Scientist: The target is the PrcB C-terminal domain-containing protein from Salinisphaera sp. LB1: MVGKSTYCGTPSQASEVHYFADPDAFQNWIDYRNVNGFNPKMARNGVLIVEMGQRPTGGYDIQLDGKKTGIKNNVLTIGMDWHAPRLDAAVSQAMITPCVALHLPQGQYNKVKVVDQLGNLRGSADVNSSAKGS

The starting minibinder is: GVKINPDEVEIDDVKKVSFKPLSPNILPLYVETEDAYYGVSIFRNNKGKLIIAVEPADKKSLVKIEKDAKMPGAEIELTKDGKLKIKLQ

Predicted structure:
């Protein structure tokens, strides 16, 4: 994980997964979404953006979980934990749009799928080349 | 299983539904099923649109519960065969 933001400007509750191999394309996305803390250099060797979607309060996030991560049949599956706040938690009533930025592992694949801790598909993106694990 | 669409969610094998009304615009639910636990939120976003979001949840998330609640603009039904249906109007 190379970046994390609570406010990624996601337009709906649906999750989104984007792959950027071009730093200029990534900068355009950063500007369009008004995301703080990301920069185009993160995309020099490709970057995957995983957006949770709109959520009604603080306390939601997504975190990397290696349990379901692997490559099979040219598809990289990334396991991630999708967290809602506990029902007993005190939370702000400010709407958030969490997302994370990932550098992908080395390997042979042309597609990435993101799954939650129960194996539900949260999104996918095409990738054009083997990613470097640097 | 779980079926999630932009205006509709269905969850099968539901044993218990707990509600935590936070405001007139935000209604979280905790849904216990045979196999898993889900956090479901019905809320109005900053554009005024009513939406549903679903996440997996931990069992410990059921610390304080209400037996029933309503959200204007949403139909919430738990059938006798254990299907939770949520539809936005």

Colleague: All structures and outcomes here are computed predictions, not measurements.

Scientist: Where does the binder mutant F43->L, I51->D, K64->M stand against the start?

Colleague: Behind it, in predicted binding, with no reliable pose. Binder F43 lay against target Q54, R55 and P56, and I51 against target Q13, while K64 had no steady partner. Losing the ring or adding a charge could spoil that packing.

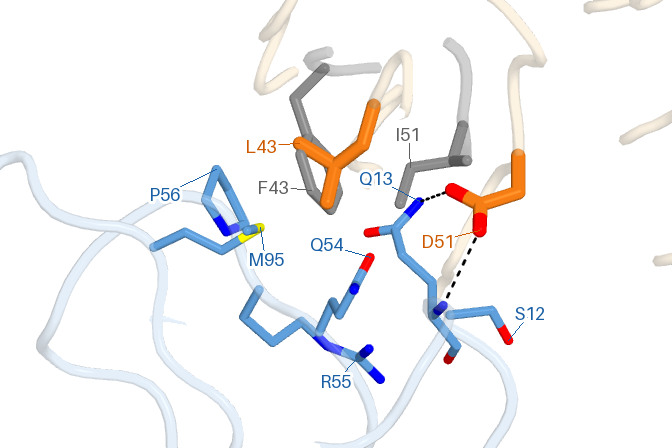
F43->L and I51->D near target Q13, Q54, R55 and P56, with old side chains gray, new ones orange and target residues blue. Here and below, any dashes link polar atoms that lie close in one sampled model; the description keeps to bonds found in a majority of the models.

Scientist: Does K64->Y strengthen binding?

Colleague: No, predicted binding stays about the same. Neither side chain holds on to the target, and small contact gains and losses elsewhere seem to cancel.

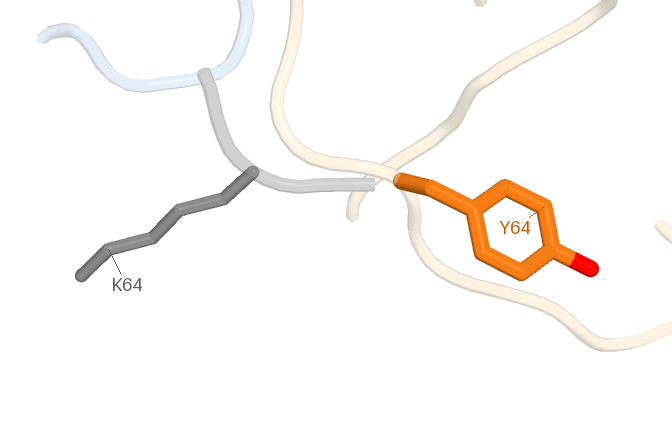
K64->Y, with the old binder overlaid on the new pose and no target residue near enough to draw.

Scientist: With S23->H, Y30->F and A53->E, is binding tightened or loosened?

Colleague: Greatly loosened, by the look of the prediction, which finds no dependable pose. Binder S23 grazed target Q93, Y30 met target L87, and A53 sat against target R55. Glutamate might suit arginine's charge yet be too bulky there, though any of the three could be responsible.

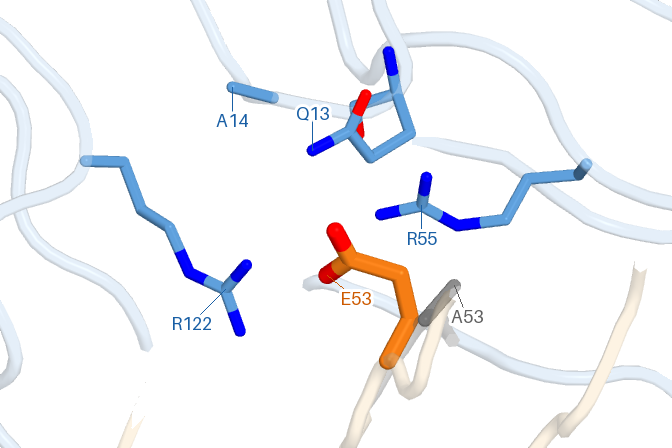
A53->E beside target Q13, R55 and R122.

Scientist: Is binding better after I26->L, F43->H and P56->I?

Colleague: It's predicted to be far worse, with the placement uncertain. Binder I26 and F43 both touched the target's P56, while the binder's own P56 rested on target D116, Q117 and L118. A more polar ring at 43 or a branched residue at 56 may fit poorly.

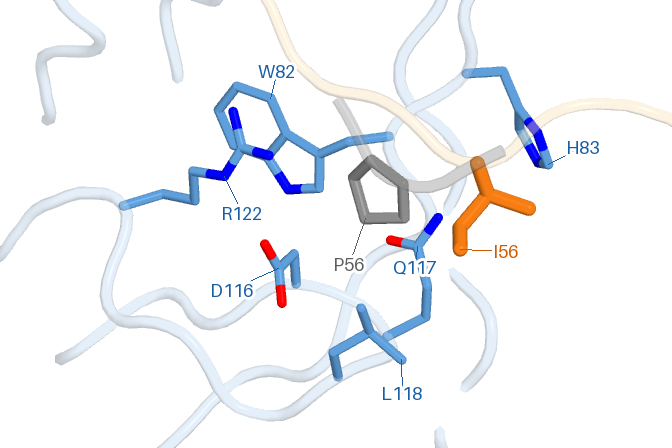
P56->I near target W82, D116, Q117 and L118.

Scientist: Before I order K64->A, does it hurt binding?

Colleague: No, it's predicted to be essentially neutral. Like lysine and tyrosine, alanine finds no lasting partner, so this loop position probably contributes little.

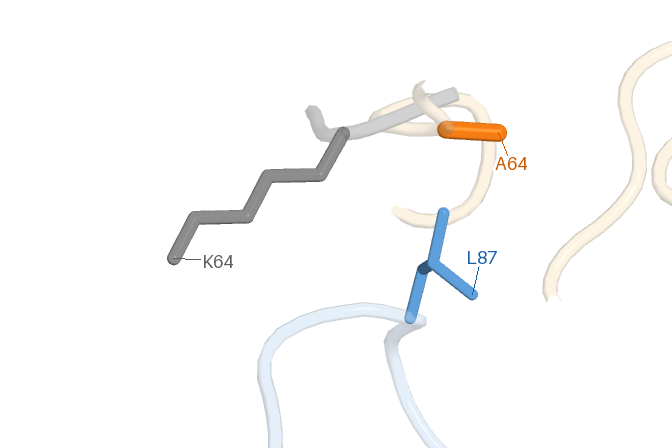
K64->A with target L87.

Scientist: Predict the effect of P6->V on complex formation.

Colleague: It's predicted to be unaffected. This binder loop hydrogen-bonds to target Q13 through its backbone, which valine does too.

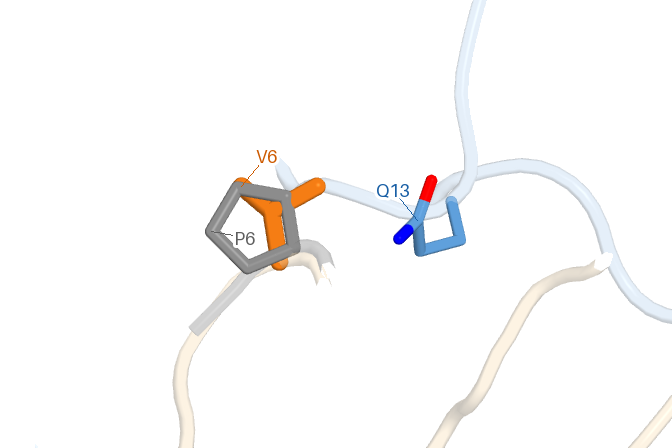
P6->V beside target Q13.

Scientist: Where does Y30->D, Y38->L, E55->I stand against the running best?

Colleague: Far behind in the predictions, without a credible pose. The binder's tyrosines covered target L87 and L118, and its E55 formed a salt bridge with target R55. Removing both rings and that charge plausibly strips away too much.

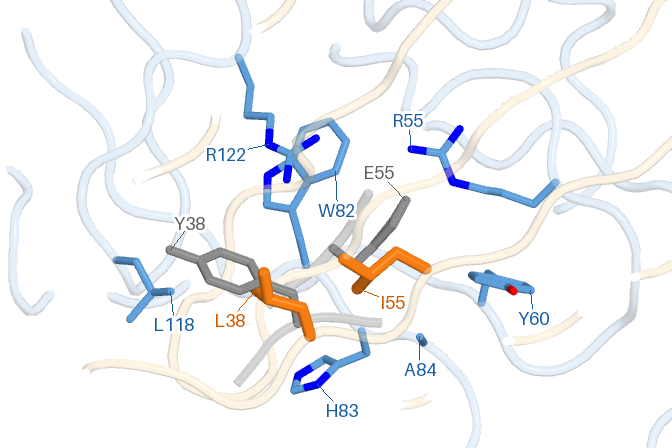
E55->I and Y38->L, overlaid on the earlier pose, near target R55, A84 and L118.

Scientist: Do S23->L, I26->H and I52->S strengthen binding?

Colleague: No, computed binding hardly changes. Binder L23 leans more fully on target Q93, H26 still meets target P56, and position 52 skims target Q13 as before. These sites seem tolerant, unless the effects offset each other.

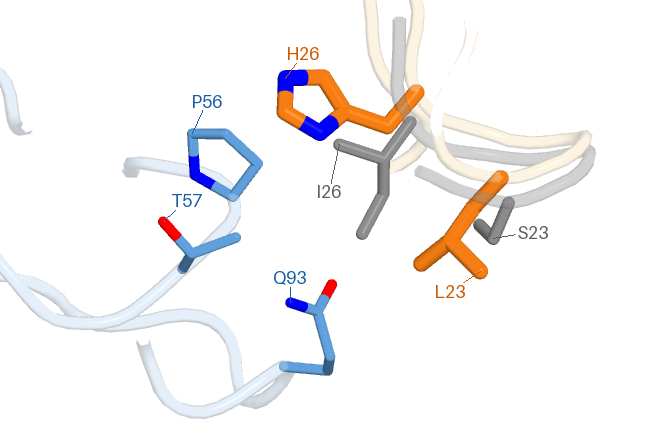
I26->H and S23->L near target P56, T57 and Q93.

Scientist: Does V63->I tighten or loosen binding?

Colleague: Seemingly neither, as modelled. Both side chains rest on target D88, and an extra methylene presumably offers an acidic neighbor little.

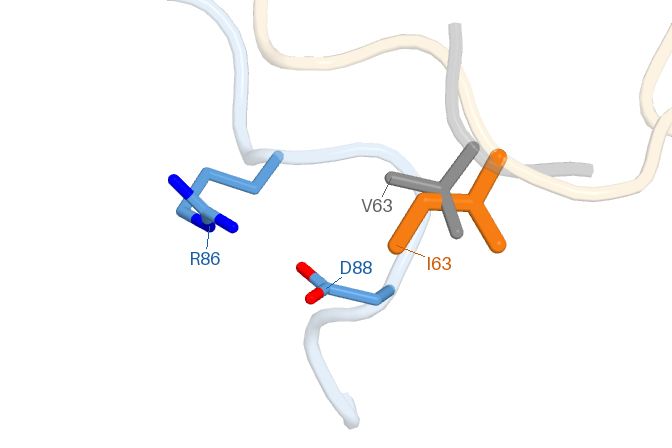
V63->I near target R86 and D88.

Scientist: Is binding better after I26->L alone?

Colleague: It's predicted to be unchanged, so the start remains the running best. Leucine covers target P56 as isoleucine did. That points to F43->H, P56->I or the combination for the earlier loss.

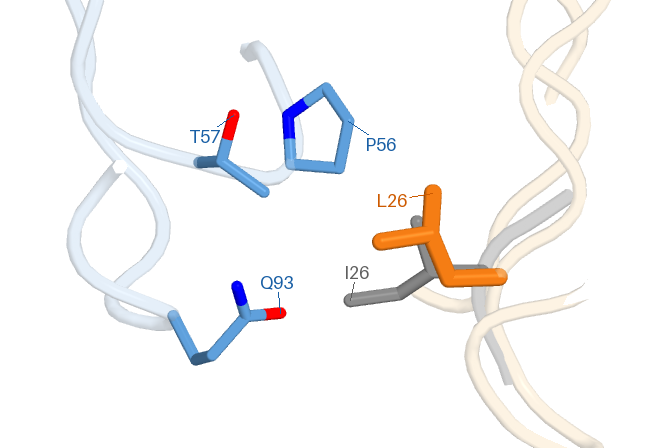
I26->L near target P56, T57 and Q93.

Scientist: Would E55->D hurt binding?

Colleague: No, it's predicted to help greatly, and becomes the running best. Aspartate keeps the salt bridge to target R55, though it packs less against target M52 and A84. Binder I52 gains a backbone hydrogen bond to target Q13, and A36 reaches target L118. Perhaps the shorter acid lets its strand settle closer.

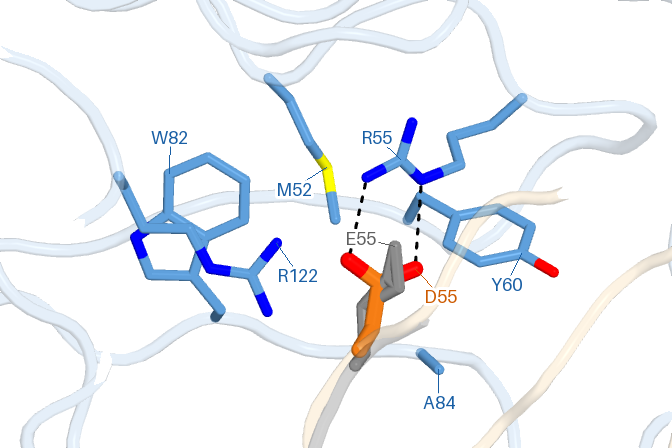
E55->D among target M52, R55, Y60 and A84.

Scientist: What do you predict for I51->L?

Colleague: Complex formation is predicted to be favored, and this mutant is carried forward. Leucine still lies against target Q13, and binder A53 now joins it there. Moving the branch away from the backbone may give a snugger fit.

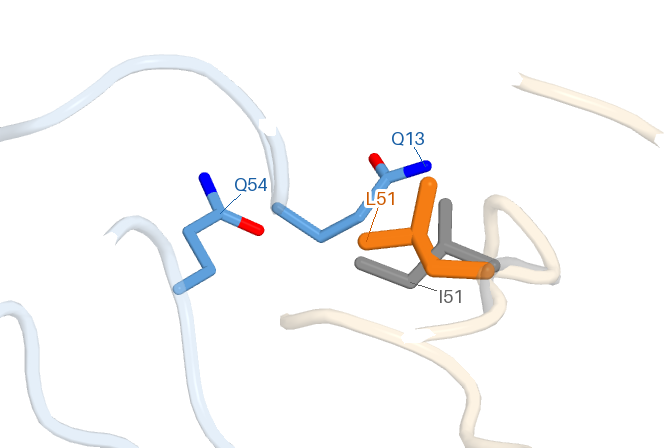
I51->L beside target Q13 and Q54.

Scientist: Where does S18->N, A36->G, S61->N stand?

Colleague: Ahead in predicted binding, so it's the new running best. Binder N18 packs against target L87, which serine only brushed, while G36 eases off target L118 and N61 leaves target R86. Binder K20 and Y30 gain hydrogen bonds to the target backbone at A89 and P85. A better grip on that loop may explain it, but no substitution can be credited alone.

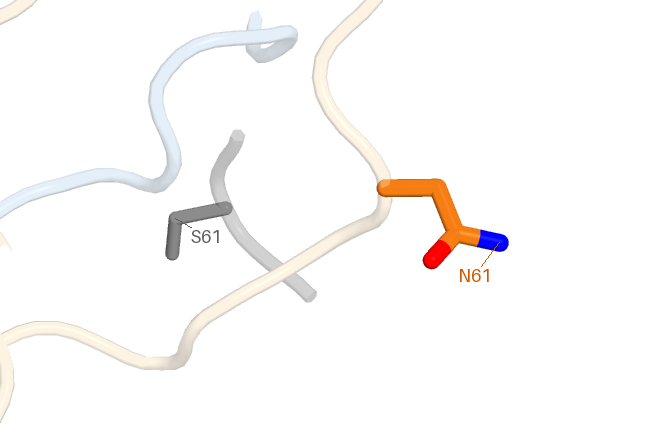
S61->N, with the old binder overlaid on the new pose and no target residue close enough to show.

Scientist: Do F43->W, N46->Q and L51->G strengthen binding?

Colleague: No, predicted binding gets much weaker. Binder W43 reaches target Q13 but loses target R55, G51 nearly lets go of Q13, and Q46 loses a faint touch on target M95. Binder N45 also loses its hydrogen bond to target Q54. The larger ring apparently cannot make up for the missing leucine.

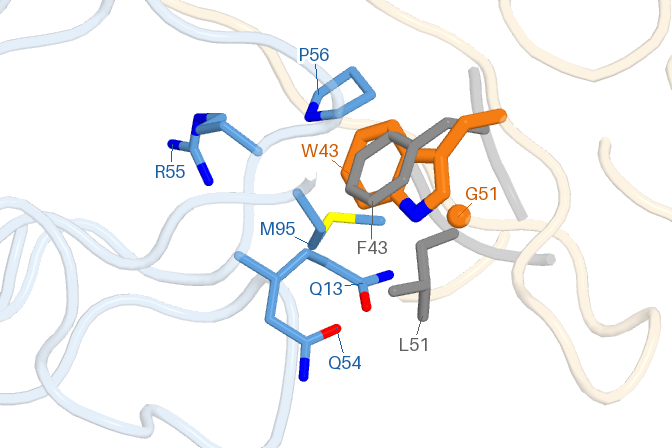
F43->W and L51->G near target Q13, Q54, R55 and P56.

Scientist: With Y38->R, F43->V and L51->Y, is binding tighter or looser?

Colleague: Much looser, the prediction suggests, with no trustworthy pose. Arginine brings charge to where binder Y38 met target L118, valine offers less surface for target Q54 through P56, and tyrosine may crowd target Q13. Their effects can't be separated.

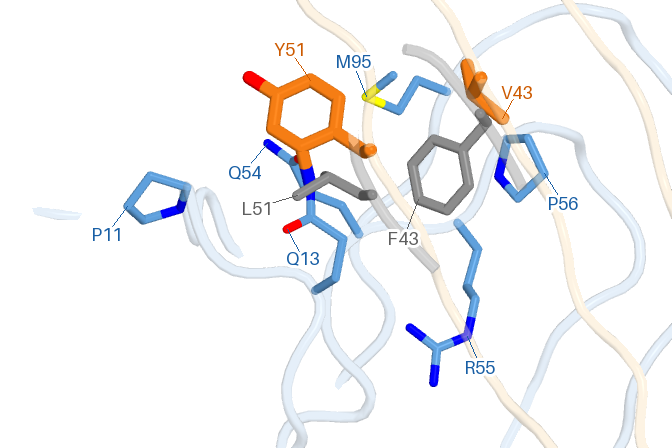
F43->V and L51->Y near target Q13, Q54, R55 and P56.

Scientist: Is binding better after N18->Q, P56->Y and I65->W?

Colleague: Yes, predicted binding improves, making this the running best. Binder Y56 keeps proline's packing and backbone bond to target A84, and adds hydrogen bonds to target D116, N120 and the W82 backbone. Unlike proline, tyrosine has a backbone NH and a hydroxyl to offer. Binder Q18 stays on target L87, and W65 newly joins it, so the credit may be shared.

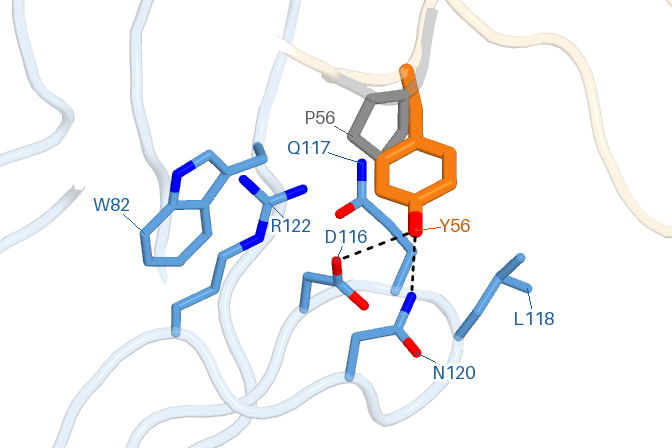
P56->Y among target W82, D116, L118 and N120.

Scientist: Would ordering Y30->F cost any binding?

Colleague: Yes, binding is predicted to suffer. The binder's ring still meets target L87, but the hydrogen bond to the target's P85 backbone goes, as does packing on R86. The hydroxyl probably anchors the ring against this loop.

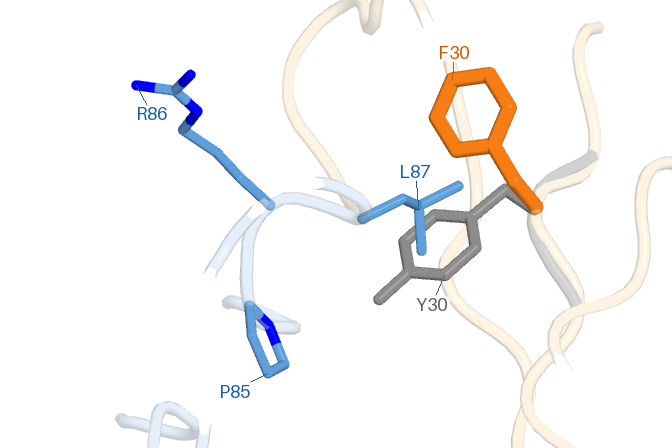
Y30->F beside target P85, R86 and L87.

Scientist: Predict the outcome of L22->F, A53->V and D55->I.

Colleague: Complex formation is predicted to be strongly disfavored, with no settled pose. Binder L22 bonded to target Q93 through its backbone, and A53 nestled against target Q13 and R55, where valine may be cramped. Isoleucine cannot form the salt bridge to R55, a likely contributor.

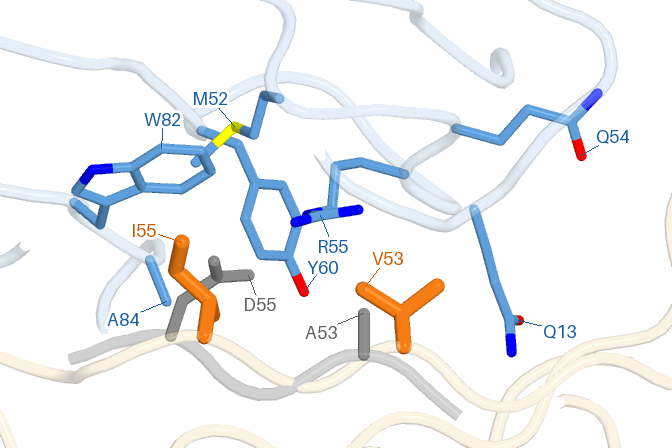
D55->I and A53->V near target Q13, R55, Y60 and A84.

Scientist: Where does D55->W, Y56->L, L62->R stand?

Colleague: Far behind the running best in predicted binding, and the pose shifts. Binder W55 hydrogen-bonds to target Y60 but has no salt bridge, L56 retains none of tyrosine's steady contacts, and R62 trades target D88 for D81, H83 and Q117. The new contacts apparently cannot replace the lost polar ones.

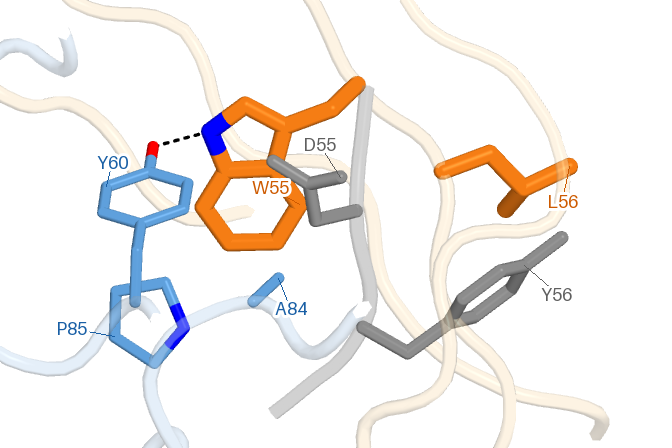
D55->W and Y56->L, with the old binder overlaid on the new pose, near target Y60, A84 and P85.

Scientist: Which design is best overall?

Colleague: The one carrying S18->Q, A36->G, I51->L, E55->D, P56->Y, S61->N and I65->W. It has a confidently modelled interface and is predicted to bind far better than the start: GVKINPDEVEIDDVKKVQFKPLSPNILPLYVETEDGYYGVSIFRNNKGKLLIAVDYADKKNLVKWEKDAKMPGAEIELTKDGKLKIKLQ

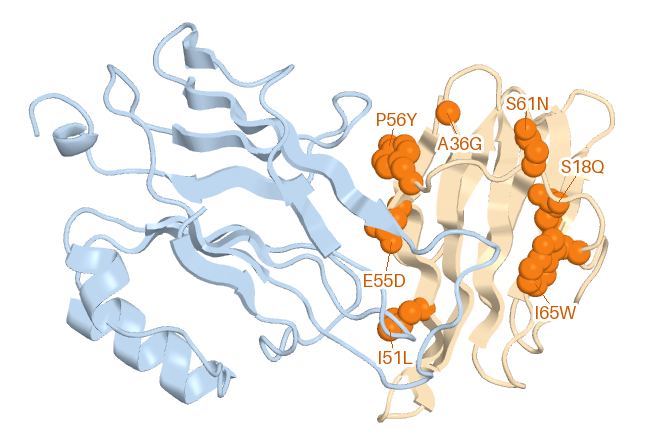
The final complex, with the target pale blue, the binder pale orange and side chains that differ from the start as orange spheres.

Scientist: What does this target want from a binder?

Colleague: The predictions favor an interface built on the binder's strand from 51 to 56, with leucine at 51 against target Q13 and a short acid at 55 facing target R55. At 30 they favor tyrosine, whose hydroxyl reaches the target's P85 backbone. With support only from combined substitutions, they also favor tyrosine at 56, bonding to target W82, D116 and N120, and Q18 and W65 against target L87.

They suggest keeping binder F43 on target Q54 through P56, Y38 on target L118, and a small residue at 53, although these only ever changed alongside others. Binder positions 6, 26, 63 and 64 tolerate the single substitutions tried. The things to avoid are losing the acid at 55 or the hydroxyl at 30 and, less certainly, replacing F43 or crowding position 53.